# Designing a minibinder against adenylate kinase

The target is adenylate kinase from Actinomycetota.

Target sequence: MRGHRLLVTGPSGAGSTTLGRSLATLWAVPHADVDDYLWLPTAPPYTHKRPVEERLALMHALFVPRAAWVLSGSLRGWGDGVIAQADGVVFLTIDADTRMDRLKRREYVRYGESIENGGAHEAAHHDFMHWARGYEDTEVPGRRSKDERWLARLTCPVLRLDSTRPLDLLVKAVTDWCGEEVTAGGRRP

Starting binder: MAYDYDLDDPEQRRRLEAAYRILMRSYFGGREPSYEEVEAYIERHLAPEFLDMFLAYNEMRRRERR

Modelled complex:
């Protein structure tokens, strides 16, 4: 039986990669992280974007044609062709304080001490954190409302989850939802 | 490994070649890299599917030499 092709997404700091990796490991299917396709592999990392057509070519070469996979991250604005291949979408929600704490930790993992005290990445870090804090901005159109409009346009099932819940409960919720609400793309002959 | 390739499938070999060339171009600007440069790329990039691709690409090339 063919498994599922799932996108796990949400605002920056929502933990979509952690959940996506856990699901893919549990189901023994490929996990793909949007950041590995979006960014050129520079030092420091996460500073220069790959051209969109190369992102898409890599995705189509590596995972998109496979029978099942879990993709984590955001493709809004450039990845509609890949999103169209998904059997379902998991959208993570999270309170701003928890999200910002997670992002701060992630920035230290990514850049280390260079984000502090005159380090080479300090200005970019402050700009990123300022931008990230504005997700809940109510000015129209805000990034939260862009995500809501994007979700409303999807033709596949969508599961919304509060990502502050323990990881094992999130994994169970997605697994149960897939068994009940998601039609796997094509049945195996 | 979650990213197993069927190296007897010509379509999978073609995709593997295309992915390898895109990734090496990202690092090397279209210049043919040395073996040492490819190893350094692998050490810097920790995404499992890219490592799996590189290992599969090397195996594909090894089979072609036989």
């Amino acid at each position: 039986m063919r498994g599922h092709r799932l996108l796990v997404t949400g605002p920056s700091g929502a933990g979509s990669t952690t959940l996506g990796r856990s699901l893919a490991t549990l189901w023994a299917v490929p996990h793909a992280d949007v950041d590995d396709y979006l960014w050129l592999p520079t030092a420091p990392p996460y500073t220069h974007k790959r051209p969109v057509e190369e992102r898409l070519a890599l995705m189509h070469a590596l995972f998109v044609p496979r029978a099942a996979w879990v993709l984590s991250g955001s493709l809004r604005g450039w990845g509609d062709g890949v999103i169209a291949q998904a059997d379902g979408v998991v959208f993570l929600t999270i309170d701003a304080d928890t999200r910002m704490d997670r992002l701060k930790r992630r920035e230290y993992v990514r850049y280390g001490e260079s984000i502090e005290n005159g380090g080479a990445h300090e200005a970019a870090h402050h700009d990123f954190m300022h931008w990230a804090r504005g997700y809940e901005d109510t000015e129209v159109p805000g990034r939260r409302s862009k995500d809501e409009r994007w979700l409303a346009r999807l033709t596949c099932p969508v599961l919304r989850l509060d990502s502050t819940r323990p990881l094992d409960l999130l994994v169970k919720a997605v697994t149960d939802w897939c068994g009940e609400e998601v039609t796997a793309g094509g049945r195996r002959p | 490994m979650a990213y197993d390739y069927d190296l007897d499938d010509p379509e999978q070999r073609r995709r593997l070649e295309a992915a390898y060339r895109i990734l090496m171009r990202s690092y090397f600007g279209g210049r043919e890299p040395s073996y040492e440069e490819v190893e350094a790329y692998i050490e810097r990039h920790l995404a499992p599917e890219f490592l799996d691709m590189f290992l599969a690409y090397n195996e594909m090339r090894r089979r072609e030499r036989r």

Every structure and binding outcome here is computed, and none comes from a measurement.

## Mutant 1: Leu23Tyr + Met53Ser

In the starting binder, Leu23 of helix 1 rests on target Leu58, and Met53 of helix 3 on target Leu62. Predicted binding is much stronger, so this mutant becomes the current lead.

Tyr23 spans both leucines, while Ser53 keeps no steady contact. Binder Tyr3 and Tyr5 also gain contacts with target Phe63 and Leu62, respectively. The ring may cover the hydrophobic patch better, though neither change is tested alone.

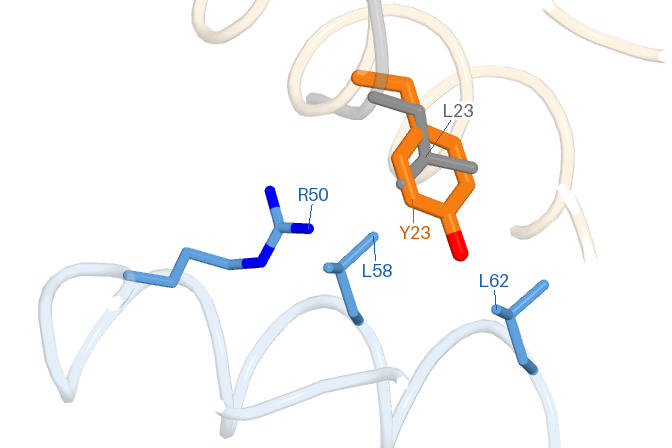
Leu23Tyr beside target Arg50, Leu58 and Leu62, with the old side chain gray, the new one orange and target residues blue. In every panel, a dashed line is a polar contact in that particular model; the discussion ignores those that don't recur across predictions.

## Mutant 2: Tyr3Asn + Ile22Val

Tyr3, in the binder's N-terminal loop, lies against target Pro30, His31 and Phe63 and hydrogen-bonds to His31 and Arg66. Ile22 in helix 1 touches target Glu54, Ala57 and Leu58. The pair is predicted to diminish binding, and the lead stays.

Asn3 retains only Pro30, and Val22 loses Ala57. Both smaller side chains probably bury less surface.

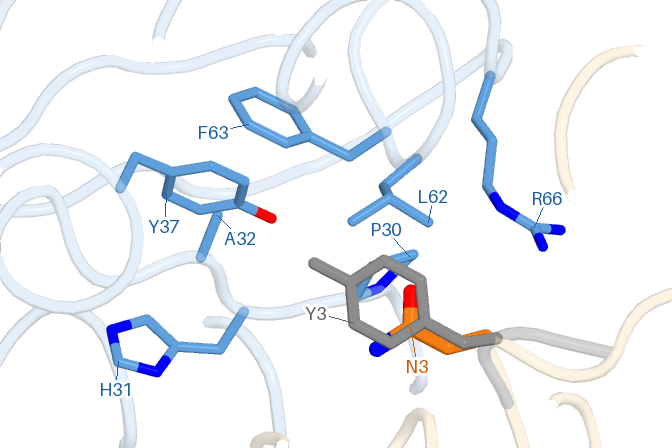
Tyr3Asn near target Pro30, His31, Phe63 and Arg66.

## Mutant 3: Arg15Ala + Phe54Met

Binder Arg15 in helix 1 leans on target Ala61 and Pro65, and Phe54 in helix 3 on target Leu62. Computed binding goes down sharply, so neither change is kept.

The binder docks differently, with neither new residue in steady contact. Arginine's long stem and the phenyl ring may both help fix the orientation.

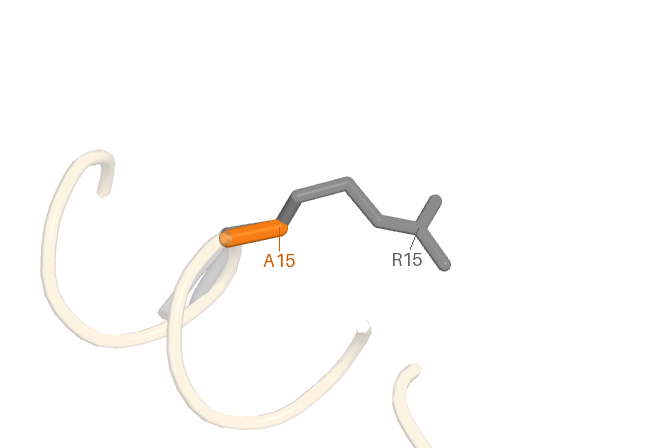
Arg15Ala, with no target residue near enough to be drawn.

## Mutant 4: Tyr3Phe + Tyr5Phe

Binder Tyr3 sits on target Pro30, His31 and Phe63, hydrogen-bonding to His31 and Arg66. Tyr5, in the same loop, touches target Leu62 and hydrogen-bonds to the backbone of Ala61 and Leu62. Removing both hydroxyls is predicted to be advantageous, making this the current lead.

Phe3 keeps the ring contacts and now also packs against target Ala32 and Arg66, while Phe5 stays on Leu62. The loop's hydrogen bonds go, but binder Arg15 gains one to the Ala61 backbone, despite lying near positively charged Arg66. The rings seem to matter more than their hydroxyls.

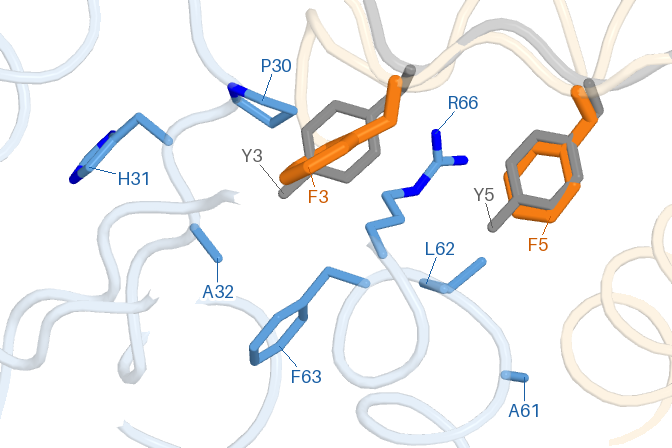
Tyr3Phe + Tyr5Phe among target Pro30, His31, Ala32, Leu62, Phe63 and Arg66.

## Mutant 5: Ala18Val + Glu43Arg

Neither binder Ala18 in helix 1 nor Glu43 in helix 2 steadily touches the target. Predicted binding is far weaker, and the lead is unchanged.

The binder adopts another pose, with Val18 on target Pro41 and Arg43 still out of contact. The contacts do not explain the loss.

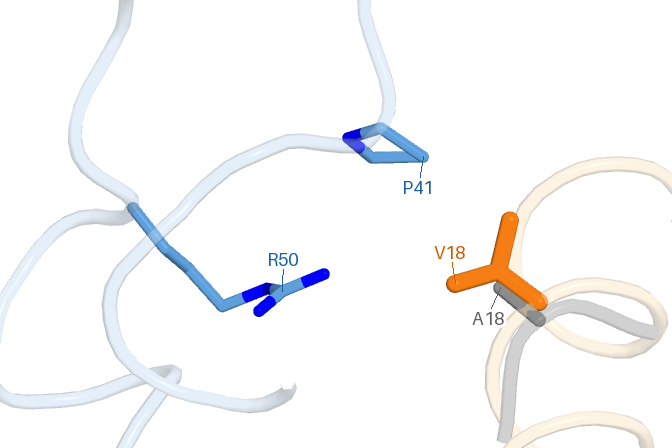
Ala18Val near target Pro41 and Arg50.

## Mutant 6: Asp4Gly + Tyr23Arg

The backbone of binder loop residue Asp4 hydrogen-bonds to target Arg66, and Tyr23 covers target Leu58 and Leu62. These changes are predicted to be very damaging and are dropped.

No reliable docking emerges. Glycine may loosen the loop, and arginine would bring a charge onto a hydrophobic patch.

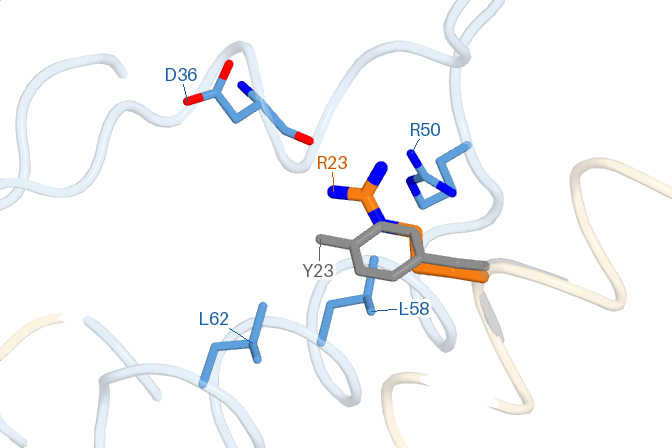
Tyr23Arg near target Asp36, Arg50, Leu58 and Leu62.

## Mutant 7: Phe3Gln + Ala19Phe

Binder Phe3 contacts target Pro30, His31, Ala32, Phe63 and Arg66, while Ala19 in helix 1 touches target Leu62. Computed binding goes down steeply, leaving the lead in place.

The model cannot place the binder with confidence. Polar glutamine may be a poor substitute for the ring, and position 19 may lack room for one.

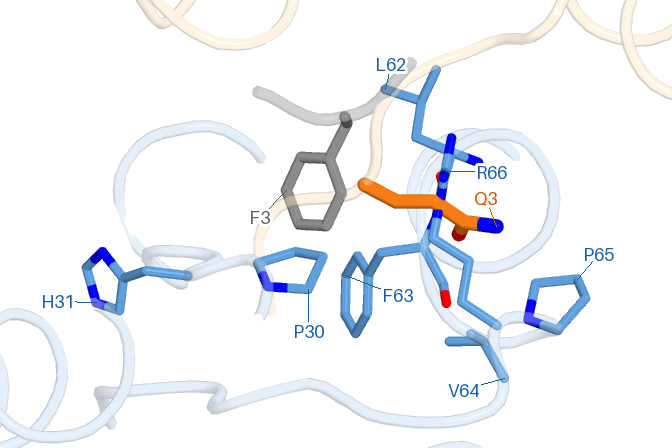
Phe3Gln near target Pro30, His31, Phe63 and Arg66.

## Mutant 8: Phe5Leu + Ser26His

Binder Phe5 rests on target Leu62, and Ser26 in helix 1 hydrogen-bonds to target Arg50. The mutant is predicted to diminish binding greatly and is set aside.

Its position on the target is uncertain. Leucine may cover Leu62 less well, or histidine may fit poorly beside Arg50.

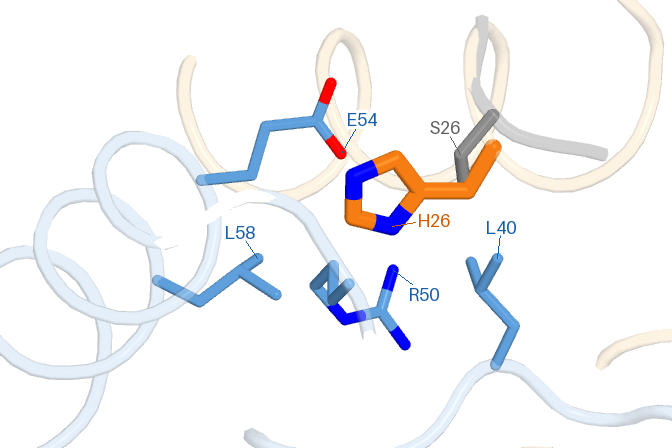
Ser26His near target Leu40, Arg50, Glu54 and Leu58.

## Mutant 9: Ala19Val + His45Trp

Binder Ala19 meets target Leu62, and His45 in helix 2 meets target Pro41. With both enlarged, predicted binding is much weaker, so the lead holds.

Val19 reaches Leu58 as well as Leu62, but Trp45 has no steady partner and the binder shifts. Binder Ile22 loses target Ala57, Tyr23 loses Leu62, and Ser26 loses its bond to Arg50. Extra bulk may push helix 1 out of place.

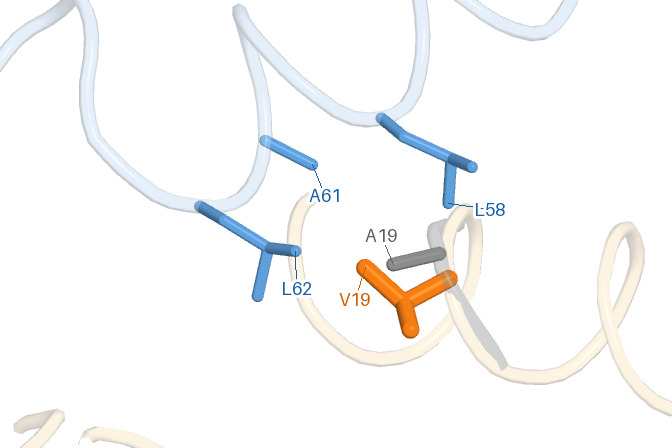
Ala19Val beside target Leu58, Ala61 and Leu62.

## Mutant 10: Ala19Glu + Tyr23Trp

Binder Ala19 and Tyr23, a helical turn apart, share target Leu62, and Tyr23 also touches Leu58. The combination is predicted to be highly damaging and is not kept.

No dependable arrangement of the complex is found. Glutamate would put a charge against leucine, and tryptophan may be too large.

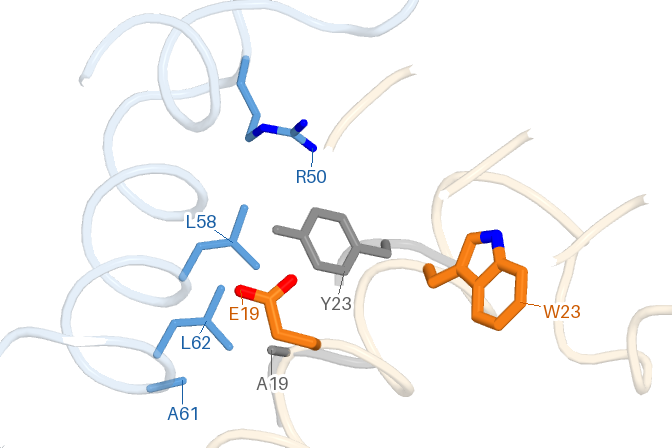
Ala19Glu + Tyr23Trp near target Arg50, Leu58, Ala61 and Leu62.

## Mutant 11: Tyr23Leu + Tyr41Arg

Binder Tyr23 bridges target Leu58 and Leu62, while Tyr41 in helix 2 only grazes target Pro41. Computed binding goes down a long way, and the lead remains.

Leu23 reaches only Leu58, and Arg41 still just brushes Pro41. Binder Ser26 gains contact with that proline as His45 loses it. Together with mutant 1, this suggests that spanning both leucines matters, although Arg41 could contribute to the drop.

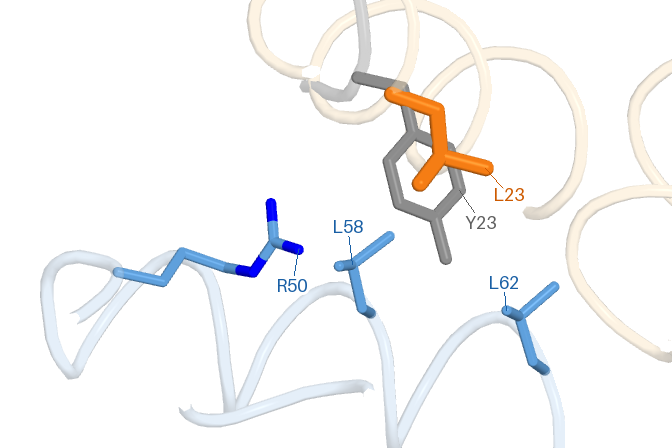
Tyr23Leu beside target Arg50, Leu58 and Leu62.

## Mutant 12: Ser26Asn + Glu49Met

Binder Ser26 hydrogen-bonds to target Arg50, and Glu49 in helix 3 scarcely reaches target His31. The pair is predicted to boost binding and becomes the current lead.

Asn26 hydrogen-bonds to both Arg50 and Glu54 and touches target Leu40, while Met49 settles on target Pro30. An amide can both accept and donate hydrogen bonds, and methionine suits proline's nonpolar ring, so either change could help.

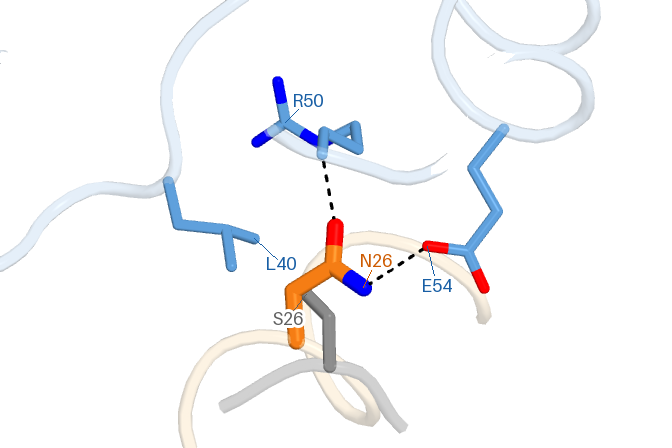
Ser26Asn beside target Leu40, Arg50 and Glu54.

## Mutant 13: Phe3Ala + Met49Glu

In the current lead, Phe3 lies along target Ala28, Val29 and Pro30, its backbone hydrogen-bonded to Arg66. Binder Met49 also touches Pro30. Predicted binding is far weaker, and both changes are discarded.

The binder has no well-defined placement. Glu49 was present in earlier leads, which points toward the missing ring without proving it responsible.

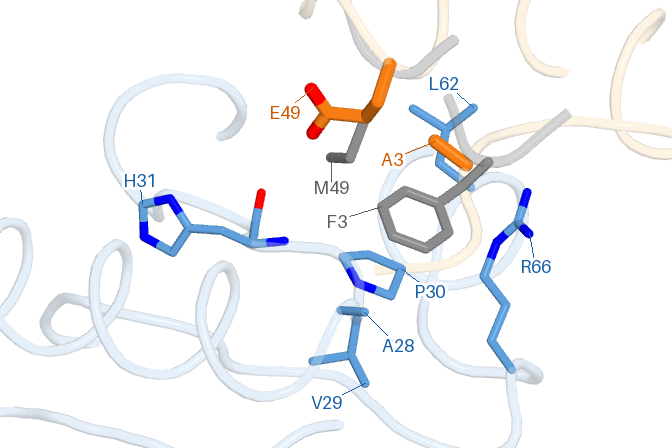
Phe3Ala + Met49Glu near target Ala28, Val29, Pro30 and Arg66.

## Mutant 14: Phe3Leu + Ile22Val

Binder Phe3 covers target Ala28, Val29 and Pro30, and Ile22 contacts target Glu54, Ala57 and Leu58. This pair is predicted to diminish binding severely, so the lead stands.

Leu3 makes no lasting contact, and Val22 again loses Ala57. The backbone bond to target Arg66 passes to binder Asp4. Hydrophobic character alone seems insufficient, with size and shape also counting.

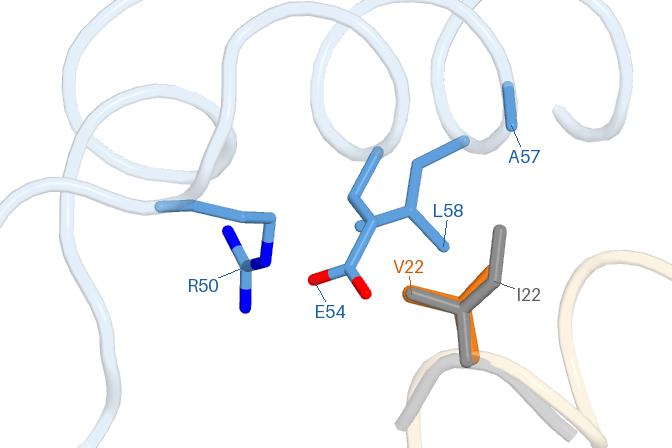
Ile22Val beside target Glu54, Ala57 and Leu58.

## Mutant 15: Ala19Gly + Asn26Tyr

Binder Ala19 touches target Leu62, while Asn26 touches target Leu40 and bonds to Arg50 and Glu54. Computed binding goes down heavily, and the mutant is not carried forward.

The docking is unresolved. Glycine removes a methyl contact and may weaken the helix, while tyrosine may crowd the polar site.

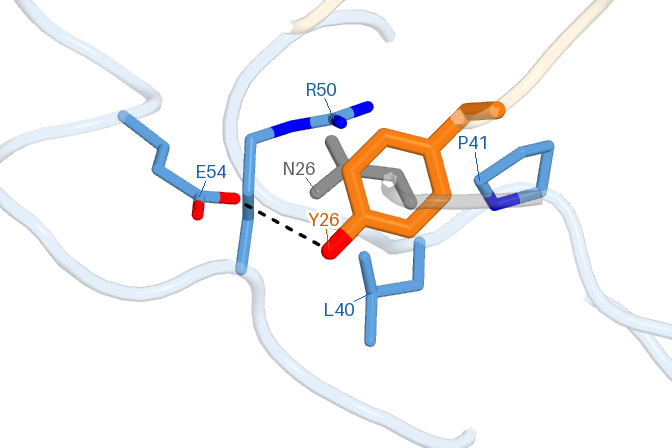
Asn26Tyr near target Leu40, Pro41, Arg50 and Glu54.

## Mutant 16: Ile22Trp + Tyr23Val

Binder Ile22 and Tyr23 together cover target Glu54, Ala57, Leu58 and Leu62. The changes are predicted to be strongly damaging, and the lead is retained.

No trustworthy pose appears. Tryptophan may overfill position 22, and valine is probably too short to bridge the leucines.

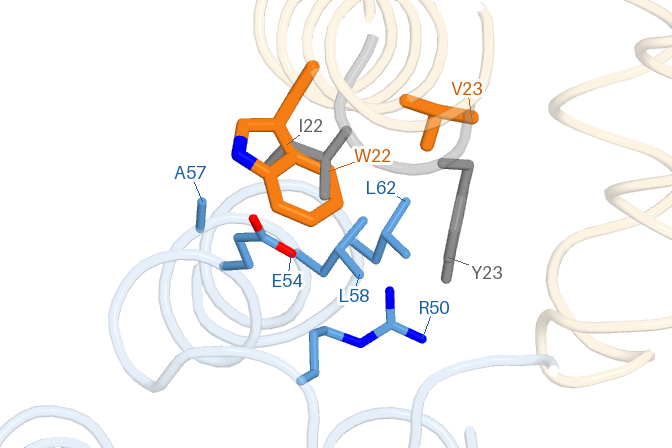
Ile22Trp + Tyr23Val near target Glu54, Ala57, Leu58 and Leu62.

## The resulting design

Mutant 12 is the best overall, carrying Tyr3Phe + Tyr5Phe + Leu23Tyr + Ser26Asn + Glu49Met + Met53Ser. Its interface is confidently modelled, and predicted binding is much stronger than at the start.

Final binder: MAFDFDLDDPEQRRRLEAAYRIYMRNYFGGREPSYEEVEAYIERHLAPMFLDSFLAYNEMRRRERR

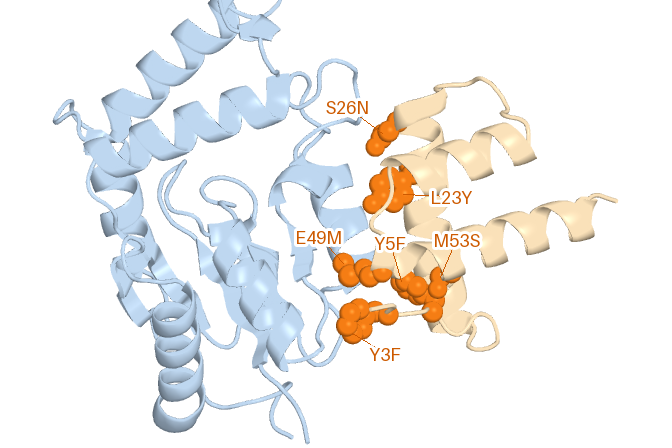
The final complex, with the target pale blue, the binder pale orange and side chains that differ from the start as orange spheres.

## What this target wants

Because changes come in pairs, preferences at single positions are inferences. The predictions favor hydrophobic cover for target Leu58 and Leu62: binder Tyr23 across both, Ile22 on Leu58, and a small Ala19 with Phe5, Phe50 and Phe54 around Leu62. They also favor an aromatic ring at binder position 3 and nonpolar Met49 against target Pro30.

Around this core, the favored design pairs a compact polar Asn26 with target Arg50 and Glu54 and keeps binder Arg25 in a salt bridge with Glu54. Binder Arg15 lies against target Ala61 and Pro65, and Tyr27 against Pro41.

The predictions argue against losing the rings at binder positions 3, 5 and 54, shortening Arg15, resizing residues 19, 22 or 23, bringing charge onto the leucine patch, or placing a bulky ring at position 26.